A nanobody against a bacterial DUF1830 domain-containing protein

We began with a 119-residue nanobody, modeled with its CDR2 and CDR3 loops against the target's strands and the neighboring helices and loops. Every structure and outcome here was computed, not measured. Numbering runs sequentially along each chain, without an antibody scheme.

The target: MISSFELWLETEEYETDLDVTDPCDNFCSIAVTLADGRRYAMNVWTFNFLPLARYDDNYDIREGQEPAKYVLPPDLFVERLDRATLETVIVDLLAKNLMNPNWLCQPD

The starting nanobody: QVKLQESGGGLVQPGGSLRLSCASSVPVFSLDFMGWYRQAPGKQRELVAGIRPFNRKGYADSVKGRFTISRDDAKNTVFLQMNSLTTEDTAVYYCNAQTYTPYDFGYYWGQGTQVTVSS

Co-folded model of the target and the binder:
Amino acid sequence: MISSFELWLETEEYETDLDVTDPCDNFCSIAVTLADGRRYAMNVWTFNFLPLARYDDNYDIREGQEPAKYVLPPDLFVERLDRATLETVIVDLLAKNLMNPNWLCQPD
Amino acid sequence: QVKLQESGGGLVQPGGSLRLSCASSVPVFSLDFMGWYRQAPGKQRELVAGIRPFNRKGYADSVKGRFTISRDDAKNTVFLQMNSLTTEDTAVYYCNAQTYTPYDFGYYWGQGTQVTVSS
Repeated sequence: MISSFELWLETEEYETDLDVTDPCDNFCSIAVTLADGRRYAMNVWTFNFLPLARYDDNYDIREGQEPAKYVLPPDLFVERLDRATLETVIVDLLAKNLMNPNWLCQPD
Repeated sequence: QVKLQESGGGLVQPGGSLRLSCASSVPVFSLDFMGWYRQAPGKQRELVAGIRPFNRKGYADSVKGRFTISRDDAKNTVFLQMNSLTTEDTAVYYCNAQTYTPYDFGYYWGQGTQVTVSS
């Protein structure tokens, strides 16, 4: 049985046609709503974003900056941050029962 | 609530430069998006430049190469450096901040600052 869900992507909410980010080097929040009303929220990074996340984002460009000694990870890593890839990833997570219960949104 | 205060607008000659500032009442690193919009008389408001966490920047085609957006987390401020100004850049410039959660979207605007480019 193919799972039915609604995918919300933070990056699709921006009021701009500005191409501010390479989909293979990006991060955002997503939410997945299942047919039964359960809603999961998670922070997602691409694998290529991780090395860049170790640097202070206040600086334009400085070679020789020391990378951070640690990075707090996102909930999920993916190859690309676009709707098609994320839908494929979510289908696989659902099929394998890998949706993390800690991602469930709590009711108010 | 996020409160935004713009400054730095004014009158400038064509070819000149201005630097706009937008001070935020909350840490700018906690905002999902900040941007500069402008609205000229009789025209629709348009996004000019945007910045996300980790220095992810974007610009409208009409300002690429002339304008630079930046942020200073220590001052809770976002800047727009505007160089090589032309009369087409005359507008009210608005700072905007956005927050997104799976349940709520927040949209916050400053009062605007006038930029006038004339000889």

In CDR2, R52, P53, F54 and R56 gathered around target F27. In CDR3, Y100 and F105 lay against target W8. Each trial mutated the template, meaning the best nanobody so far, which began as this one.

Trial 1. F54G, Y59F and P102F came first. F54 had rested on target F27, F49 and A53, Y59 grazed target L18, and P102 sat against target A31, A41 and C105. On this prediction, the mutations would make binding much weaker. No reliable pose emerged, perhaps because glycine emptied an aromatic patch or phenylalanine crowded the proline's place.

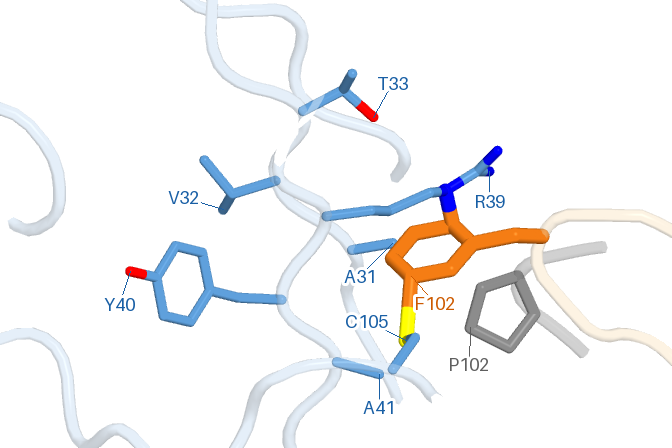
P102F beside target A31, R39, A41 and C105, with the old side chain gray, the new one orange and target residues blue. Throughout, dashed lines are the polar contacts of just the one model drawn; the discussion ignores those that don't recur across predictions.

Trial 2. Next came R52E, N55L and Y107T. R52 had hydrogen-bonded to target Y14, N26 and the F27 backbone, while the other two were peripheral. As modeled, the set appeared to impair binding severely. The nanobody found no convincing placement; charge reversal against this acidic target was a plausible cause.

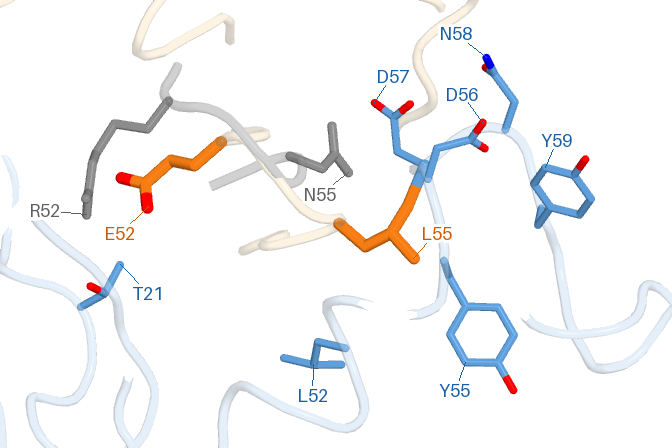
R52E and N55L with target L52, Y55, D56 and D57.

Trial 3. R56G, Y100N and Y103D replaced a salt bridge to target D25, a ring against target W8, and another against target R39 and C105. The predicted verdict was strongly detrimental. No dependable pose remained, probably because so much contact surface went at once.

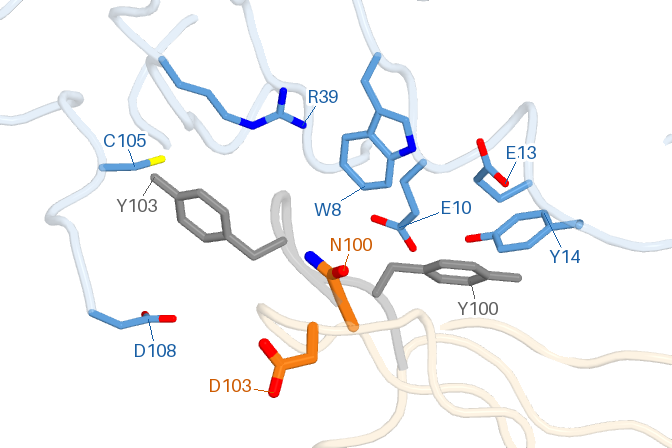
Y100N and Y103D, laid onto the earlier pose, with target W8, E10, R39 and C105.

Trial 4. F54E and Y100I altered the rings lying against target F27 and W8, respectively. The prediction was for much weaker binding. The pose was again uncertain. Glutamate would seem ill suited to an aromatic patch near target D57, though its effect was not isolated.

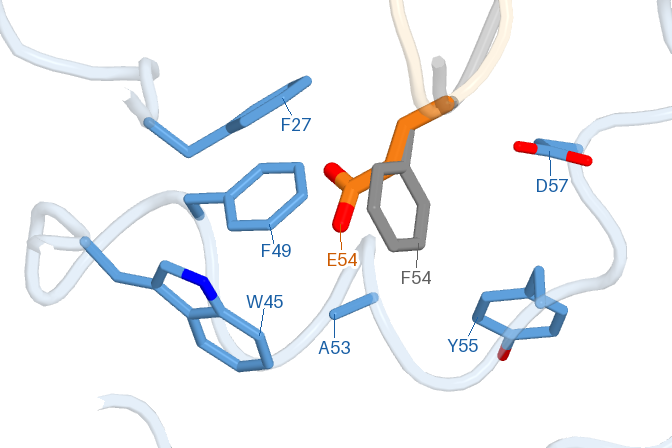
F54E, laid onto the earlier pose, with target F27, W45, F49 and D57.

Trial 5. D32N changed a CDR1 aspartate that sat near the like charge of target E10. In the model, it appeared to enhance binding greatly, and this variant became the template. N32 hydrogen-bonded to target S29 and the nanobody resettled: R52 formed a salt bridge with target E10 and F54 reached target W45, although some CDR2 hydrogen bonds were lost. Asparagine is about the same size but uncharged, so relief of repulsion was the likely reason.

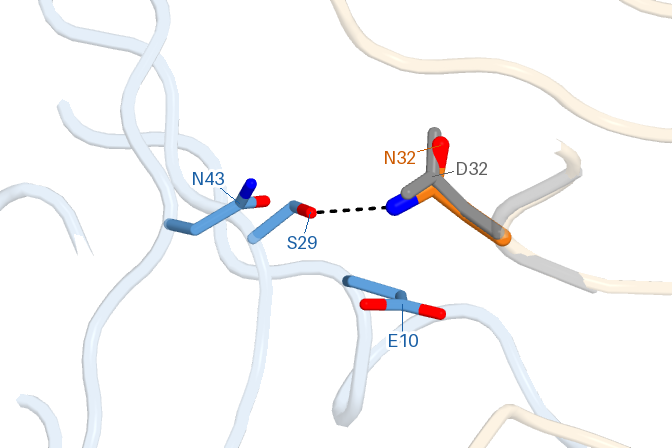
D32N, with the old binder laid onto the new pose, beside target E10, S29 and N43.

Trial 6. P53R and Y100F changed a proline against target F27 and a tyrosine now against target W8, E10 and S29. The computed verdict was beneficial, and both mutations joined the template. The new residues kept those partners, and nanobody L47 gained contact with target Y14. Added positive charge or shedding a hydroxyl may have helped; the contacts did not distinguish them.

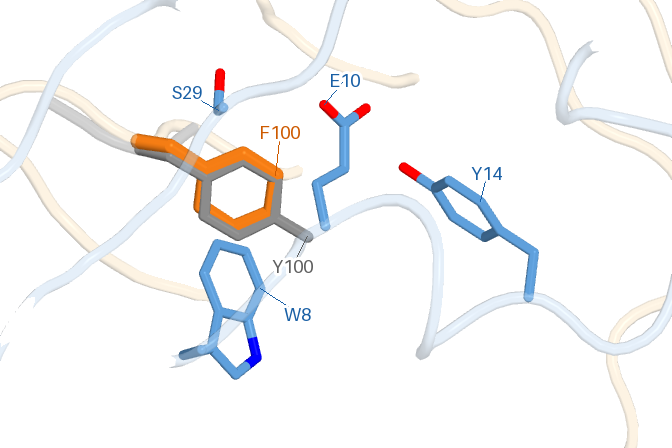
Y100F among target W8, E10, Y14 and S29.

Trial 7. We turned to F33K and T101A. F33 had leaned on target Y14 and L18, while T101 only brushed the surface. On this prediction, the pair would weaken binding greatly. K33 kept Y14 but lost L18, A101 made no lasting contact, and F100 left target S29. Lysine was probably a poor substitute for a broad hydrophobic ring.

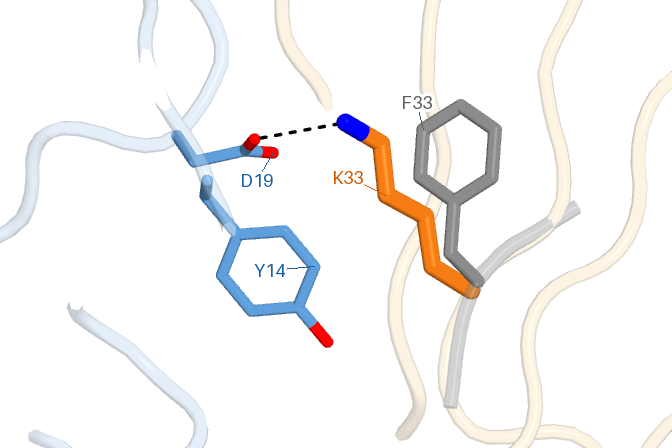
F33K, with the old binder laid onto the new pose, beside target Y14 and D19.

Trial 8. Y59G, Q98R and Y103I came together. Y59 had bonded through its backbone to target D17, Q98 grazed target Y14, and Y103 lay against target Q106. The modeled set appeared to enhance binding, and all three entered the template. G59 kept the backbone bond, I103 eased away from Q106, and R98 lay loosely by target E13 and E15. These glutamates gained hydrogen bonds from nanobody Y107 and Y37, respectively. Arginine may have suited that acidic stretch, but no mutation could be credited alone.

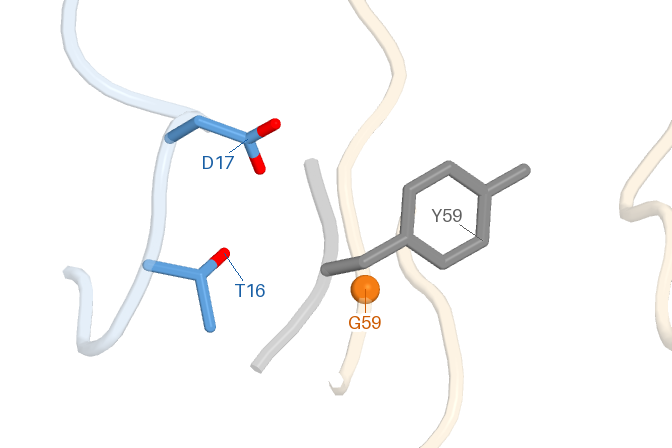
Y59G beside target T16 and D17.

Trial 9. N32E, R52Q and R53K changed the hydrogen bond to target S29, the salt bridge to target E10, and a contact with target F27. The predicted verdict was detrimental. K53 stayed on F27, but E32 lost its bond, Q52 offered E10 only a hydrogen bond, and links to target D17 disappeared. Returning an acid near E10 while removing its positive partner probably hurt.

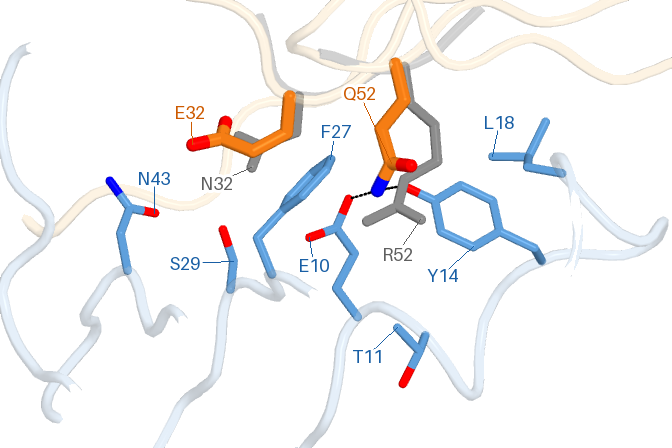
R52Q and N32E with target E10, Y14, F27 and S29.

Trial 10. With F54Y, R98W and F100I, we changed the rings at the target's F27 and W8 patches and the arginine near target E13. Binding was predicted to weaken. W98 gained contact with target E10, E13 and Y14, and I100 kept its partners, but Y54 lost target W45 and Y37 lost its bond to target E15. The lost charge or poorer fit may have outweighed tryptophan's added surface.

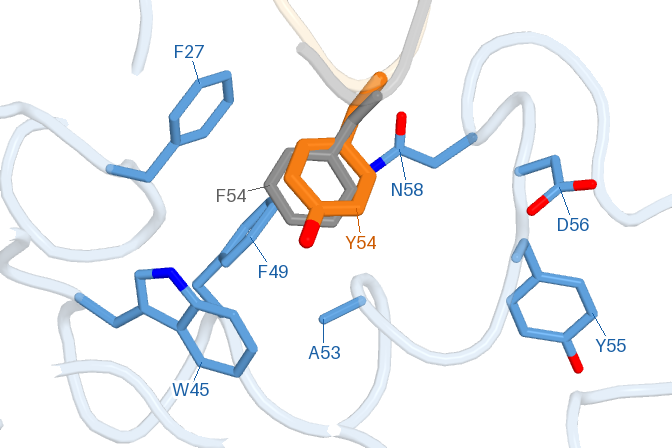
F54Y among target F27, W45, F49 and A53.

Trial 11. I103H replaced a side chain that only skimmed target Q106. As modeled, it appeared to leave binding essentially unaffected, so the template stood. Histidine made the same glancing contact, suggesting that little depended on this side chain.

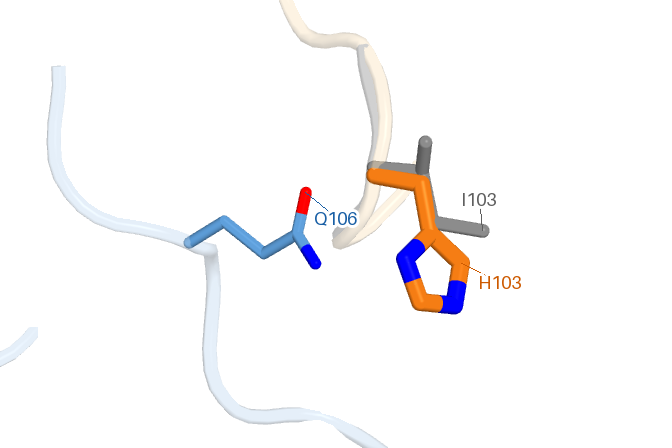
I103H beside target Q106.

Trial 12. Next were R56Y and F100L. R56 had hydrogen-bonded to target N26 and lain against target F27, while F100 covered target W8, E10 and S29. The computed verdict was strongly detrimental. Y56 spread onto target V20, F49 and L52 and bonded to target D25, but L100 left W8 and S29, and R52 left target L18. The new contacts apparently could not repay those losses or the missing positive charge.

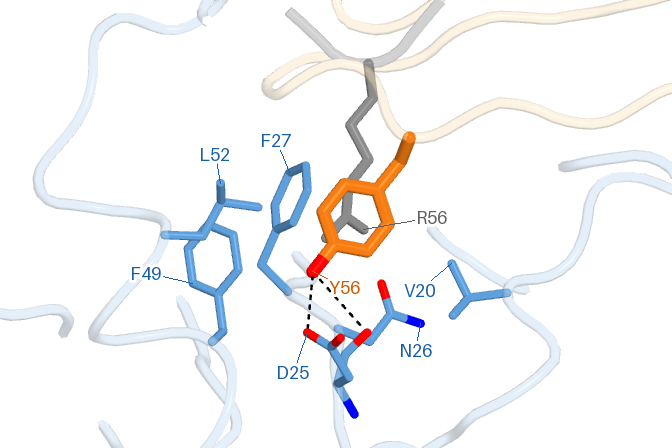
R56Y with target V20, D25, N26, F27, F49 and L52.

Trial 13. G58R, G59K and T101I changed two glycines beside the target's T16–L18 loop, G59 bonding to its D17, and a marginal threonine. On this prediction, binding would be much weaker. R58 formed a salt bridge with target D19 and new hydrogen bonds, yet K59 and I101 had no stable contacts, and N32 lost target S29. Long side chains beside this loop may have disturbed the wider fit.

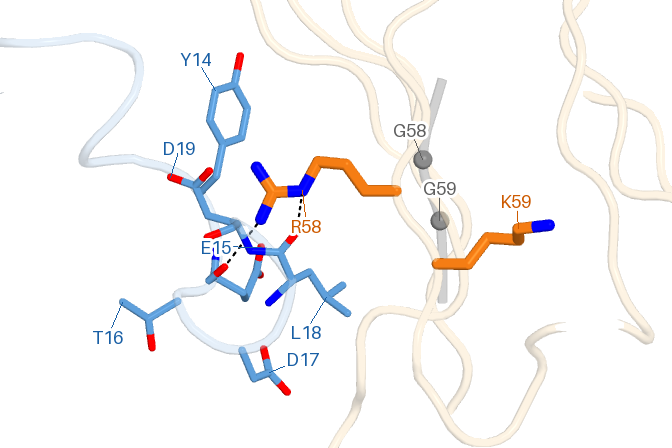
G58R and G59K along target residues Y14 to D19.

Trial 14. I103T revisited the light contact with target Q106. In the model, binding appeared essentially unchanged, and isoleucine stayed. Threonine sat more fully against Q106, but this seemed to be a tolerant edge of the interface.

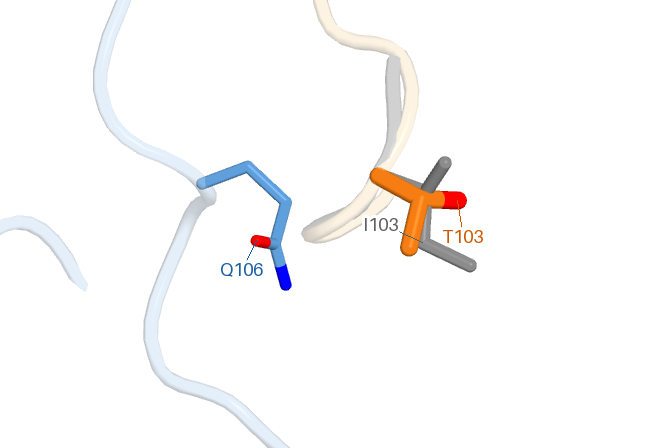
I103T beside target Q106.

Trial 15. I51Y, N55S and F100Y altered residues grazing target L18 and D56–N58, plus the ring on target W8. The predicted verdict was detrimental. Y51 bonded to the backbone of target D57 and Y59, S55 bonded through its backbone to target R62, and Y100 kept its partners. However, the nanobody moved: R53 left target F27, F54 left target A53, and nanobody D73 approached target D56. That displacement and repulsion could explain the decline.

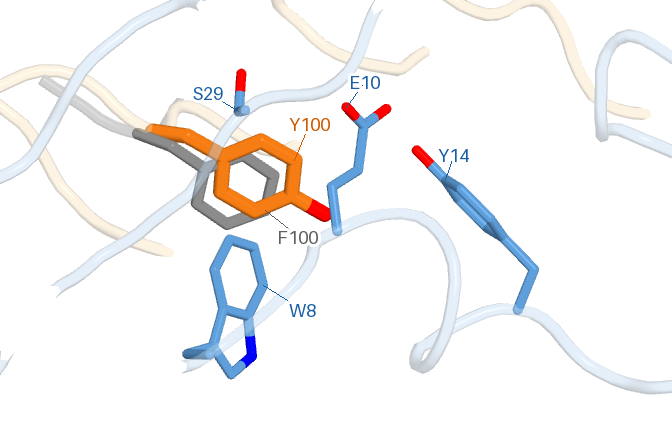
F100Y among target W8, E10, Y14 and S29.

Trial 16. F33V, F54V and G58N changed the rings against target Y14 and F27 and a glycine near target D17. Binding was predicted to be much weaker. No trustworthy pose was found, plausibly because valine was too short to fill either aromatic site.

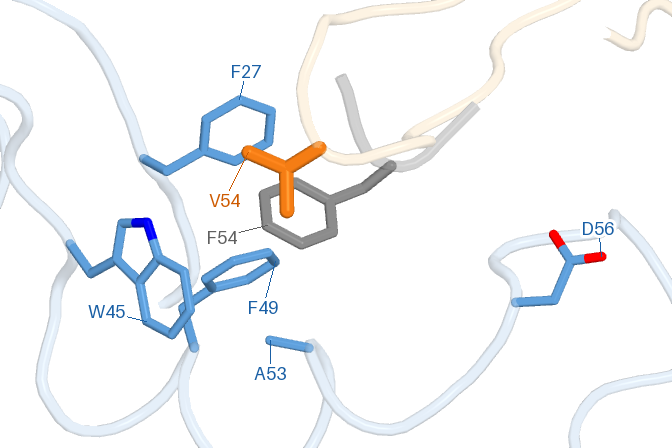
F54V with target F27, W45, F49 and A53.

Trial 17. F100V alone changed the ring against target W8, E10 and S29. As modeled, it appeared to impair binding. Valine kept W8 and S29 but lost E10, and nanobody F105 slipped off target A41. This suggested that a small hydrophobic side chain could not replace the ring's breadth.

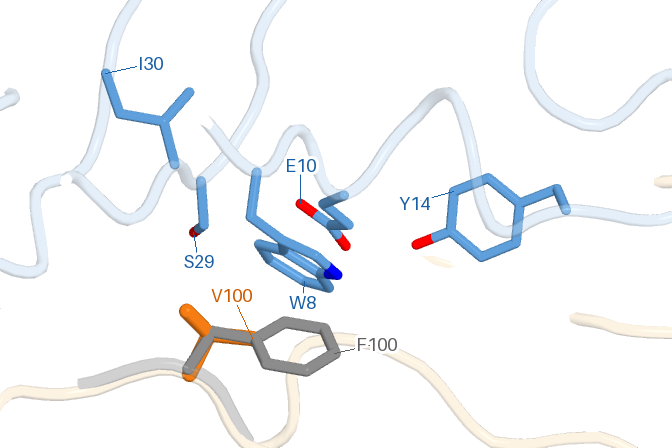
F100V among target W8, E10, Y14 and S29.

The best design came from trial 8 and carried D32N, P53R, Y59G, Q98R, Y100F and Y103I. Its interface was confidently modeled, and its predicted binding was far better than at the start.

Its sequence: QVKLQESGGGLVQPGGSLRLSCASSVPVFSLNFMGWYRQAPGKQRELVAGIRRFNRKGGADSVKGRFTISRDDAKNTVFLQMNSLTTEDTAVYYCNARTFTPIDFGYYWGQGTQVTVSS

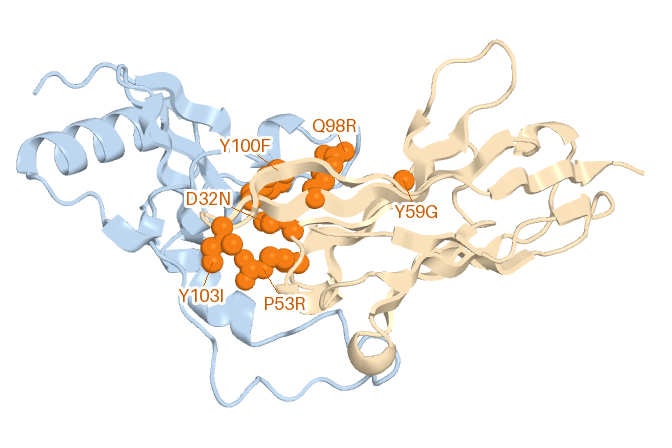
The whole final complex, with the target pale blue, the binder pale orange and side chains differing from the start as orange spheres.

So what did this target want? The predictions favored aromatic rings on its hydrophobic patches: nanobody F54 against target F27, W45, F49 and A53, F33 against target Y14 and L18, and F100, alongside the untested F105, against target W8. Near target E10, they favored neutral asparagine at nanobody position 32, the clearest single gain, and arginine at 52 for a salt bridge. The best design also had arginines at 53, 56 and 98 and glycines at 58 and 59, although these were tested only in combination. Position 103 accepted isoleucine, histidine or threonine about equally.

The predictions argued against an acid at 32, shrinking the central rings and, less certainly, crowding the target's D17 loop. New local contacts repeatedly failed to improve predicted binding when established ones were lost alongside them.